Substitutions in a minibinder against a MoaD/ThiS family protein

The target is a MoaD/ThiS family protein from Micrococcales.

Target sequence: MSAEPAARQDAAVVTVRYWAGARAAAGVVEEVVEFPIMAGEARLPTVGDVLTEVSARHTGLGAVLSVCALLVDGHRVEPGDPAPVGEVLEVLPPFAGG

Starting binder: SAGARRAAHMLEEFMKQVDPEIAKLARRLKEAMRRGNVDEARRAIKQLEREIAKVENPKRRANMRDFIEAIREEVERMAEEQRRRQ

Backbone model:
């Protein structure tokens, strides 16, 4: 029965997936962030809004996120960019030292 | 699969930040995953683990190990998917 498609009922849904030390800091492989989308709202959520939400969920994650690369489908994004609704935000800490 | 494609993109970012020897092995791993060659991917992971163990900085070493472990999990997911189709 296809009467119940994935529940996208006026909500911005972003999956956040963690790699390496960011995964250890978050304590989960991935998680879902939802933002209500209200009719008449002029402002859509940003990547930064997603980061703020997950930082509130996990003590210490915010500091780790401040140095991570953020990617959507292989392309770097910045906190000011629109939230990748319906997609996966990949969180990758740096590997360079030096 | 979508997981393997995402892993390949993450390996590309990893390769930009690591020593050439590690980058070459990460490239082999990426290509093996794109081809669905689980055995080659597992072999590349073992070689990467050996090279990463030589990294002097303990925080860099641990971070690289954690990254490769996440890739290994994706490789094993690929292997499970392939077994179900056979």

All structures here, and all verdicts on whether binding rises, falls or holds, are computed rather than measured.

1. What does M10A/D66M do to the starting design? Prediction: Computed binding goes up. In helix 1, alanine keeps the contact of M10 with target W19 but gives up target E90 and L92. In helix 4, methionine replaces a charge beside target A20 and also reaches G21, a patch that may suit a nonpolar side chain. Neither substitution can be credited alone, and the variant becomes the parent, the design on which further changes are made.

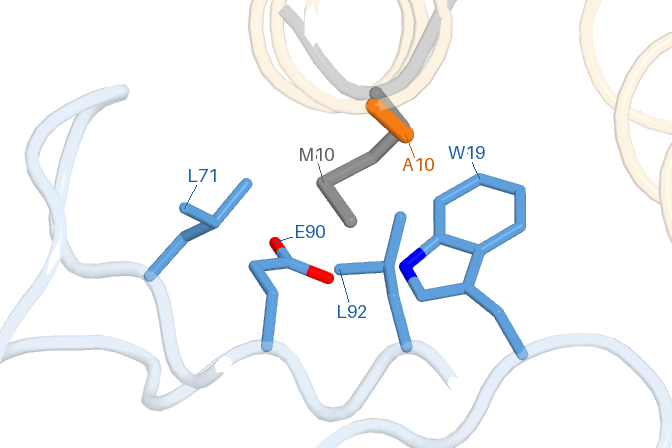
M10A near target W19, L71, E90 and L92, with the old side chain gray, the new one orange and target residues blue. Only one of the repeated predictions is pictured each time, with dashes for its possible hydrogen bonds; a bond that most other predictions lack is treated as absent in the text.

2. How does the parent respond to R60L? Prediction: The variant is expected to be a much weaker binder. R60, in helix 4, lies against target F95 and hydrogen-bonds to its backbone. Leucine is shorter and may fit this spot poorly, but no reliable complex is modelled, so the cause is uncertain.

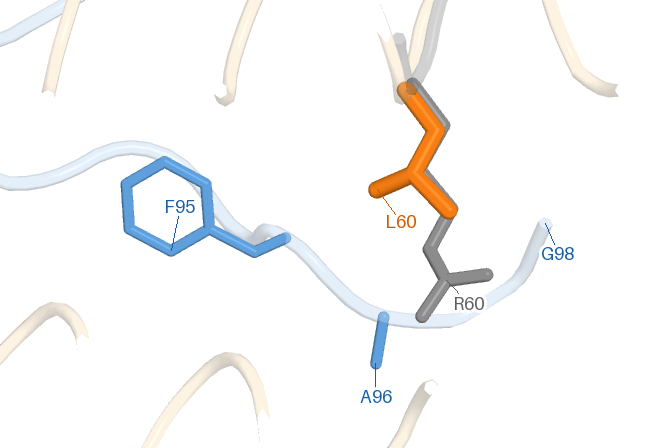
R60L laid onto the parent's pose, near target F95, A96 and G98.

3. What follows from R6Q/Q17A, both in helix 1? Prediction: Computed binding goes down sharply. In the parent, R6 forms a salt bridge with target E90, and Q17 hydrogen-bonds to the backbone of target F95 and A96. Removing either the charge or the amide could be costly, though the variant cannot be placed on the target with confidence.

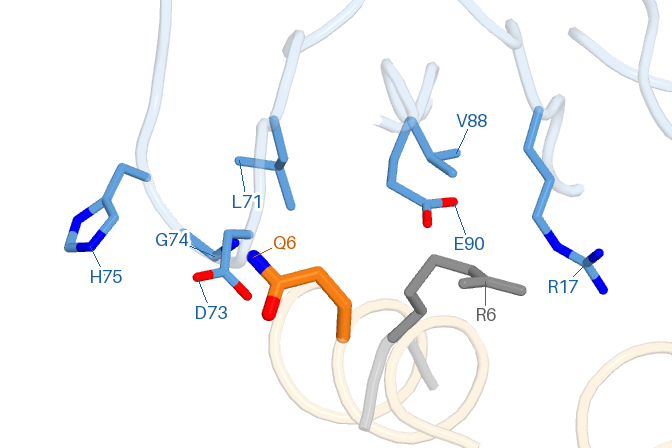
R6Q overlaid on the parent's pose, near target R17, V88 and E90.

4. Does R60Q/N63F help or hurt? Prediction: The pair is predicted to impair binding severely, leaving no dependable bound structure. Binder N63 hydrogen-bonds to the backbone of target G21 and P94, which a phenylalanine ring cannot do. The contacts of R60 with target F95 are also at stake, so the blame cannot be assigned.

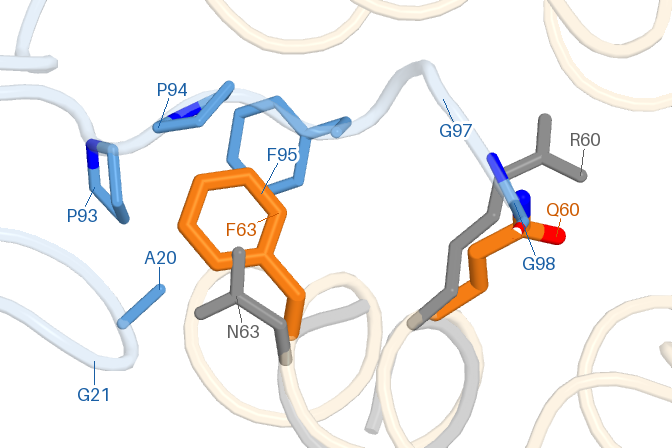
N63F and R60Q on the parent's pose, near target G21, P94, F95 and G97.

5. What is the effect of M64H in helix 4? Prediction: It is predicted to improve binding. Methionine only grazes target F95, whereas histidine packs against it, perhaps because a flat ring suits an aromatic neighbor. The gain comes even though binder R60 loses its hydrogen bond to the target backbone, so that bond appears dispensable. M64H is carried forward.

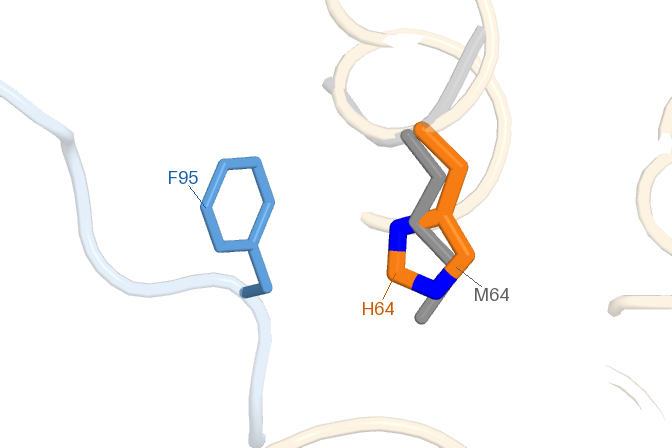
M64H beside target F95.

6. How does R5Y/N63M compare with the parent? Prediction: It is a far poorer predicted binder. Tyrosine cannot keep the salt bridge from R5 to target D73, and methionine cannot reproduce the hydrogen bonds from N63 to target G21 and P94. Either loss might matter, but the variant's placement is too uncertain to tell.

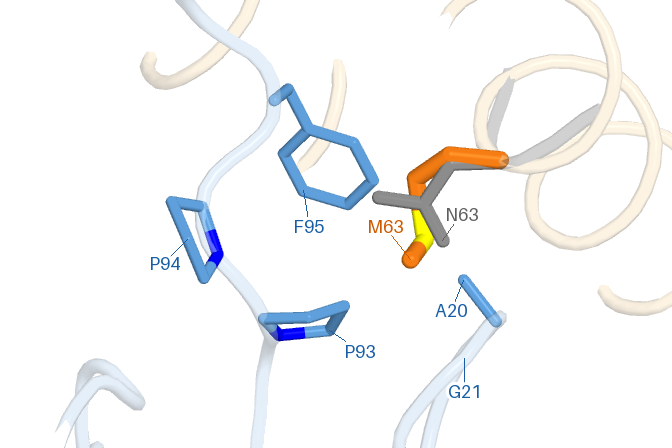
N63M superimposed on the parent's pose, near target G21, P94 and F95.

7. What happens with V18E/R77Y? Prediction: Computed binding drops steeply, and no convincing complex emerges. Binder V18, in a loop, only brushes target F95, while binder R77 sits near the like charge of target R17. Removing that repulsion looks helpful, so these contacts do not explain the result well.

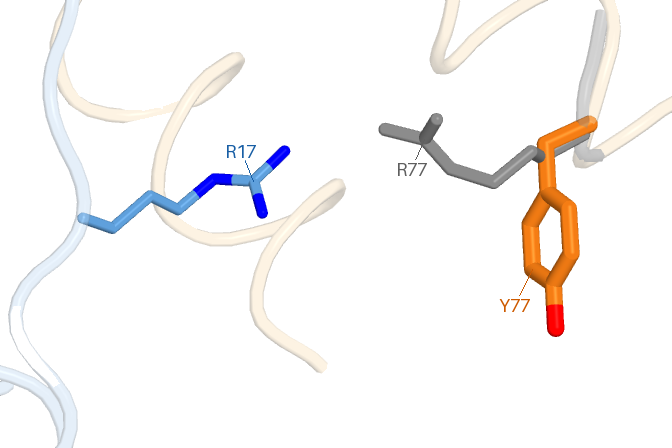
R77Y on the parent's pose, beside target R17.

8. Is E13L/V18F a gain or a loss? Prediction: It is predicted to diminish binding greatly. E13, in helix 1, pairs with target R76 and rests on target L92. Leucine forfeits the salt bridge, and phenylalanine adds bulk to the binder's loop near target F95. Without a trustworthy model of the complex, either could be responsible.

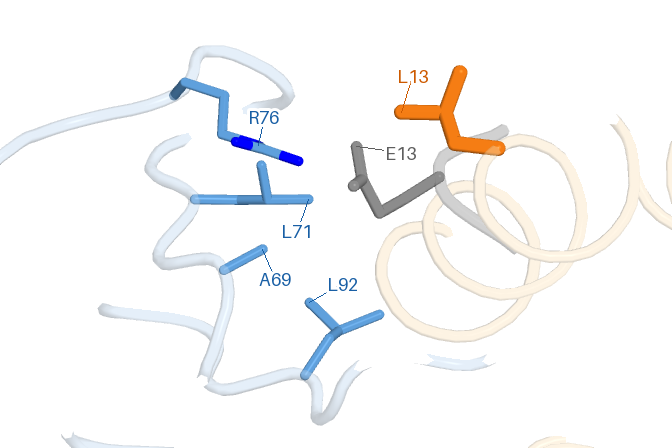
E13L laid onto the parent's pose, near target A69, L71, R76 and L92.

9. What does R6N do on its own? Prediction: The variant is expected to be a far weaker binder. Asparagine still touches target E90, but a hydrogen bond replaces the salt bridge and the contact with target V88 disappears. Binder N63 also loses its bond to target P94 and its packing with F95. Arginine's reach and charge seem to outweigh its closeness to target R17.

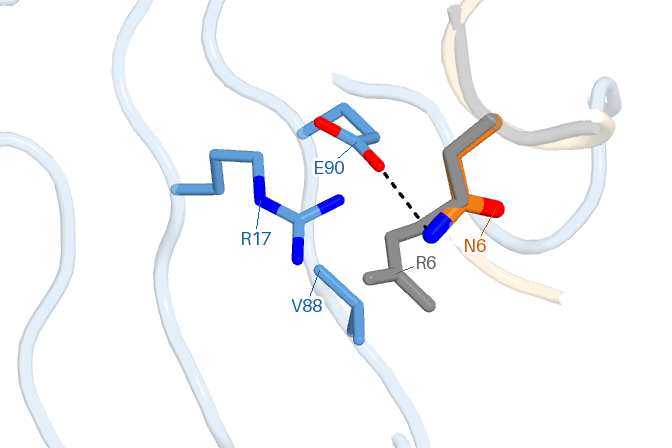
R6N with target R17, V88 and E90.

10. How does I71F in helix 4 fare? Prediction: Computed binding falls a long way. Both side chains contact target W19, but the surrounding interface shifts. Binder F67 gains contacts with target A20 and P93, while R6 loses its salt bridge to target E90, Q17 its packing with target A96, and N63 its bond to target G21. The larger ring may push the binder out of register.

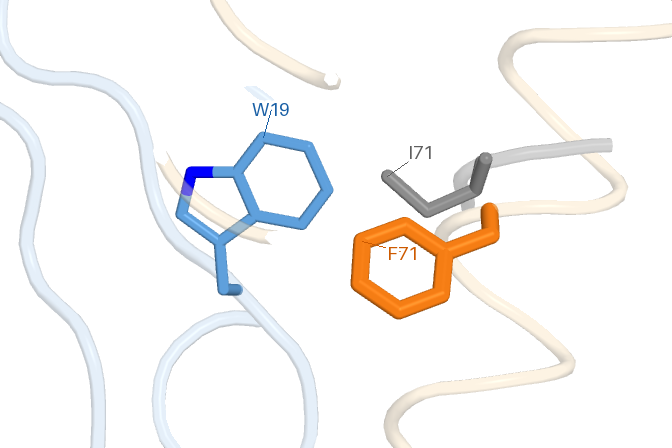
I71F beside target W19.

11. What comes of E13F/N63Q? Prediction: The pair is predicted to boost binding. F13 trades the salt bridge to target R76 for broader nonpolar contact, covering target A69 and F95 as well as L92. Q63 loses the bond to target P94, but its amide still bonds to the G21 backbone, and it packs against target P93 and F95. Either change may supply the gain, and both join the parent.

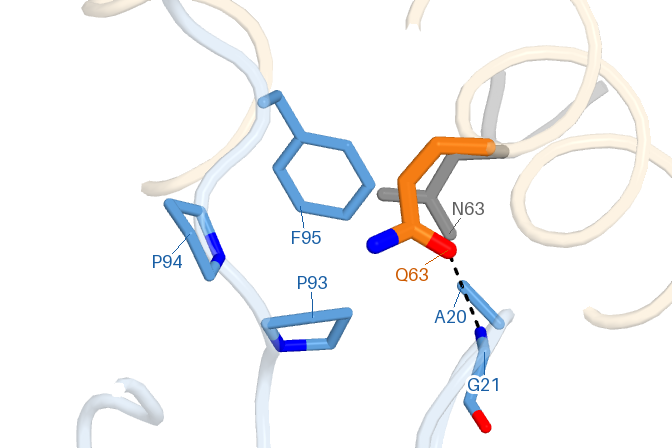
N63Q among target G21, P93, P94 and F95.

12. How does A7F in helix 1 affect binding? Prediction: The variant is a poorer predicted binder. Phenylalanine packs against target W19, which alanine hardly reaches, but the neighboring binder R6 loses its packing with target V88 and E90 and its salt bridge. The new contact apparently costs more than it brings.

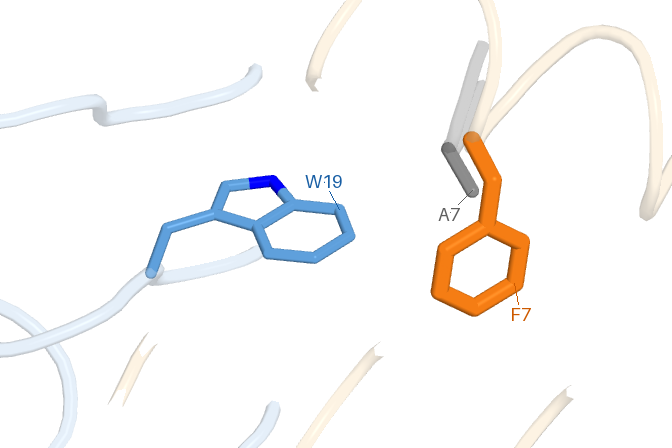
A7F beside target W19.

13. What about F13P? Prediction: It is predicted to impair binding heavily, with no credible bound arrangement. Proline lacks the aromatic ring that covers target A69, L92 and F95, and it probably also distorts helix 1, since it has no backbone NH to donate.

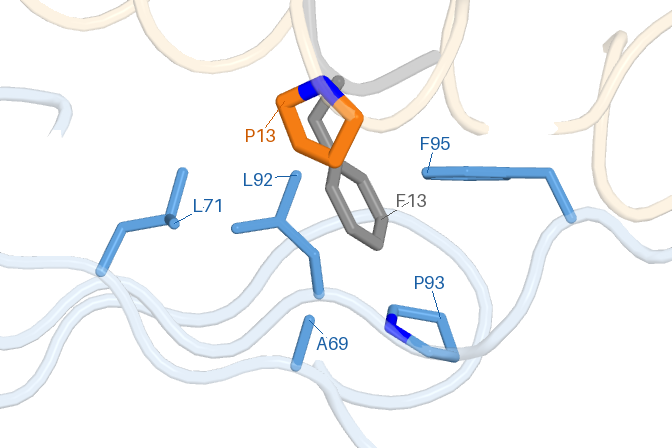
F13P overlaid on the parent's pose, near target A69, L92 and F95.

14. Where does Q17A/M66D leave the design? Prediction: Computed binding goes down markedly. A17 still touches target F95 but loses the hydrogen bond to its backbone and the contact with target A96. D66 keeps target A20, loses G21 and returns a charge to that patch. Both substitutions plausibly contribute.

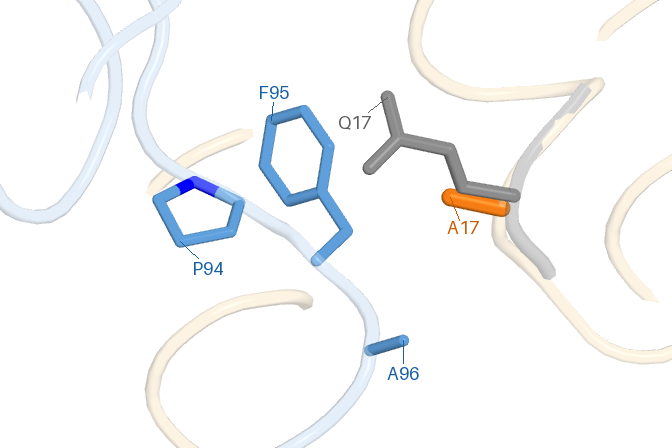
Q17A with target P94, F95 and A96.

15. What does A70D/I71V do in helix 4? Prediction: The variant is expected to be a stronger binder. D70 retains alanine's contact with target W19 and adds a salt bridge to target R23 and a hydrogen bond to the A20 backbone. The smaller V71 nearly withdraws from W19. The new polar contacts are an attractive explanation, although D70 is not tested alone. Both substitutions are kept.

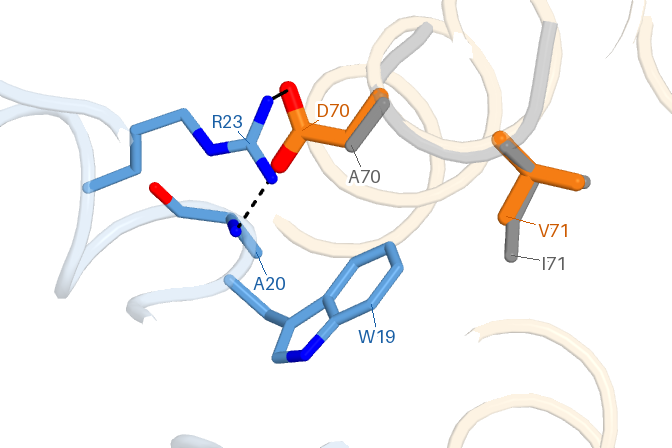
A70D and I71V with target W19, A20 and R23.

16. How does H9N/A10M compare? Prediction: Computed binding is about unchanged, and the parent stays. N9 keeps histidine's contact with target G74 but not D73. M10 reaches beyond target W19 to L71, E90 and L92, while binder R6 stops packing against E90. The gains and losses may cancel.

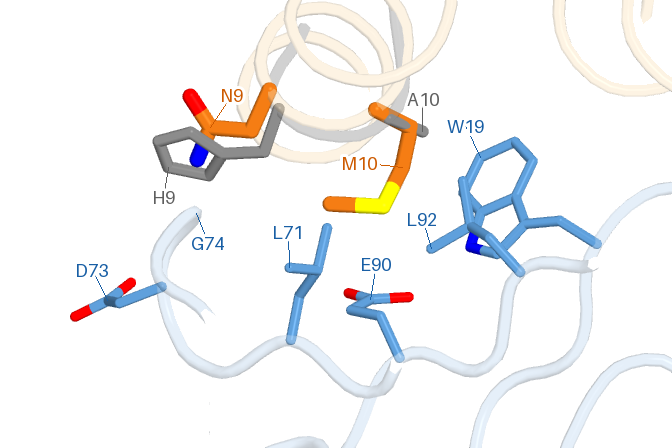
A10M and H9N near target W19, D73, G74, E90 and L92.

17. What results from A10E/M66S? Prediction: Binding is predicted to hold roughly steady, and the pair is not adopted. E10 adds contacts with target E90 and L92 but brings like charges together, and S66 touches target A20 without G21. Binder H64 gains a hydrogen bond to the target F95 backbone, while R6 loses packing with target V88 and E90 and no longer sits near R17. These effects may offset each other.

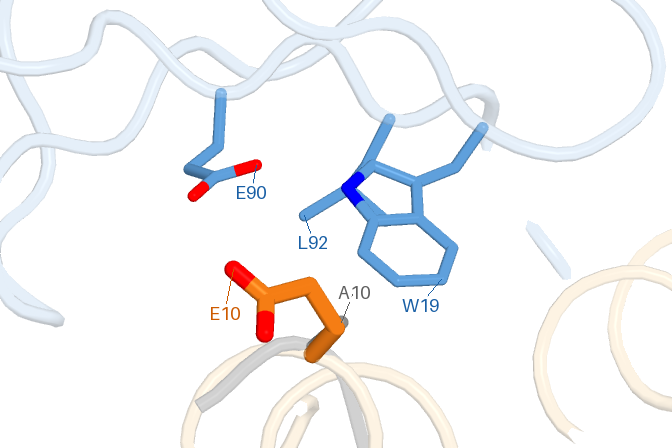
A10E with target W19, E90 and L92.

18. What is the effect of F13W/R60W? Prediction: The variant is a comparable predicted binder, so the parent is retained. W13 covers the same target residues as F13. W60 lies along target P94 to G97, where arginine touches G97 and G98. Binder Q63 gains a bond to target P94 and A10 reaches target L92, but Q17 loses target A96. Large rings seem to be accommodated without a clear benefit.

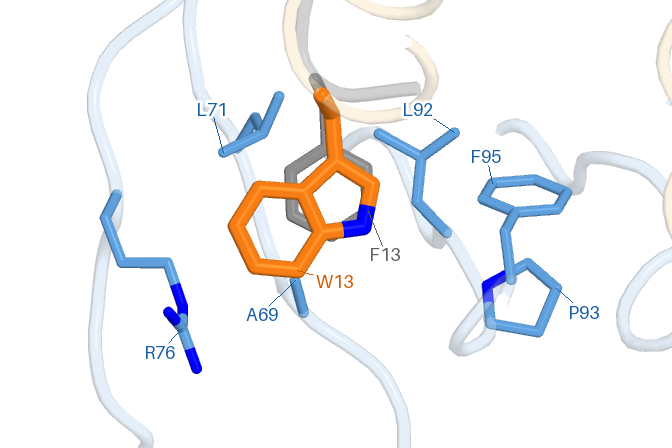
F13W near target A69, L92 and F95.

19. How does H9F/F14L in helix 1 fare? Prediction: It is predicted to diminish binding drastically, and no reliable docking is found. H9 lies against target D73 and G74, a polar spot that may not suit phenylalanine. F14 meets target F95, and leucine would give up that ring-to-ring contact. The two effects cannot be separated.

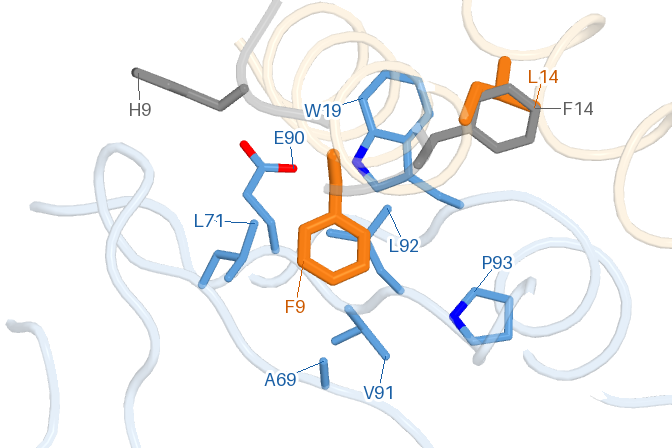
H9F and F14L on the parent's pose, near target W19, L71, E90 and L92.

The best design is variant 15, which carries M10A/E13F/N63Q/M64H/D66M/A70D/I71V. It is a far better predicted binder than the start, and its interface is modelled with confidence.

Final binder: SAGARRAAHALEFFMKQVDPEIAKLARRLKEAMRRGNVDEARRAIKQLEREIAKVENPKRRAQHRMFIEDVREEVERMAEEQRRRQ

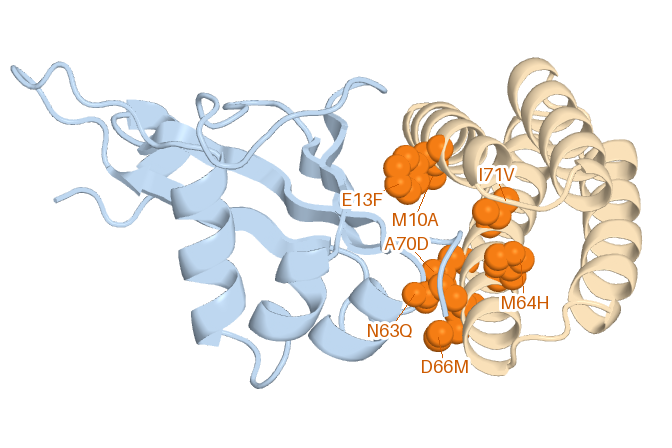
The final complex, with the target pale blue, the binder pale orange and side chains that differ from the start as orange spheres.

The predictions favor a binder whose helices 1 and 4 cover target W19, L92 and F95. Rings at binder positions 13, 14, 64 and 67 gather around target F95, with F67 also meeting W19. Amides at positions 17 and 63 bond to the target backbone at F95 and G21. Charged residues complete the interface: binder R6 pairs with target E90, D70 and E73 with target R23, and E74 with target R17. Positions 10 and 66 appear more tolerant, and position 60 accepts arginine or, alongside W13, tryptophan.

The predictions disfavor shortening R6, leucine at position 60, proline at 13, and phenylalanine at 7 or 71, where bulk against target W19 comes with lost contacts elsewhere. They also argue against removing the amides at 17 and 63, although that evidence comes only from paired substitutions.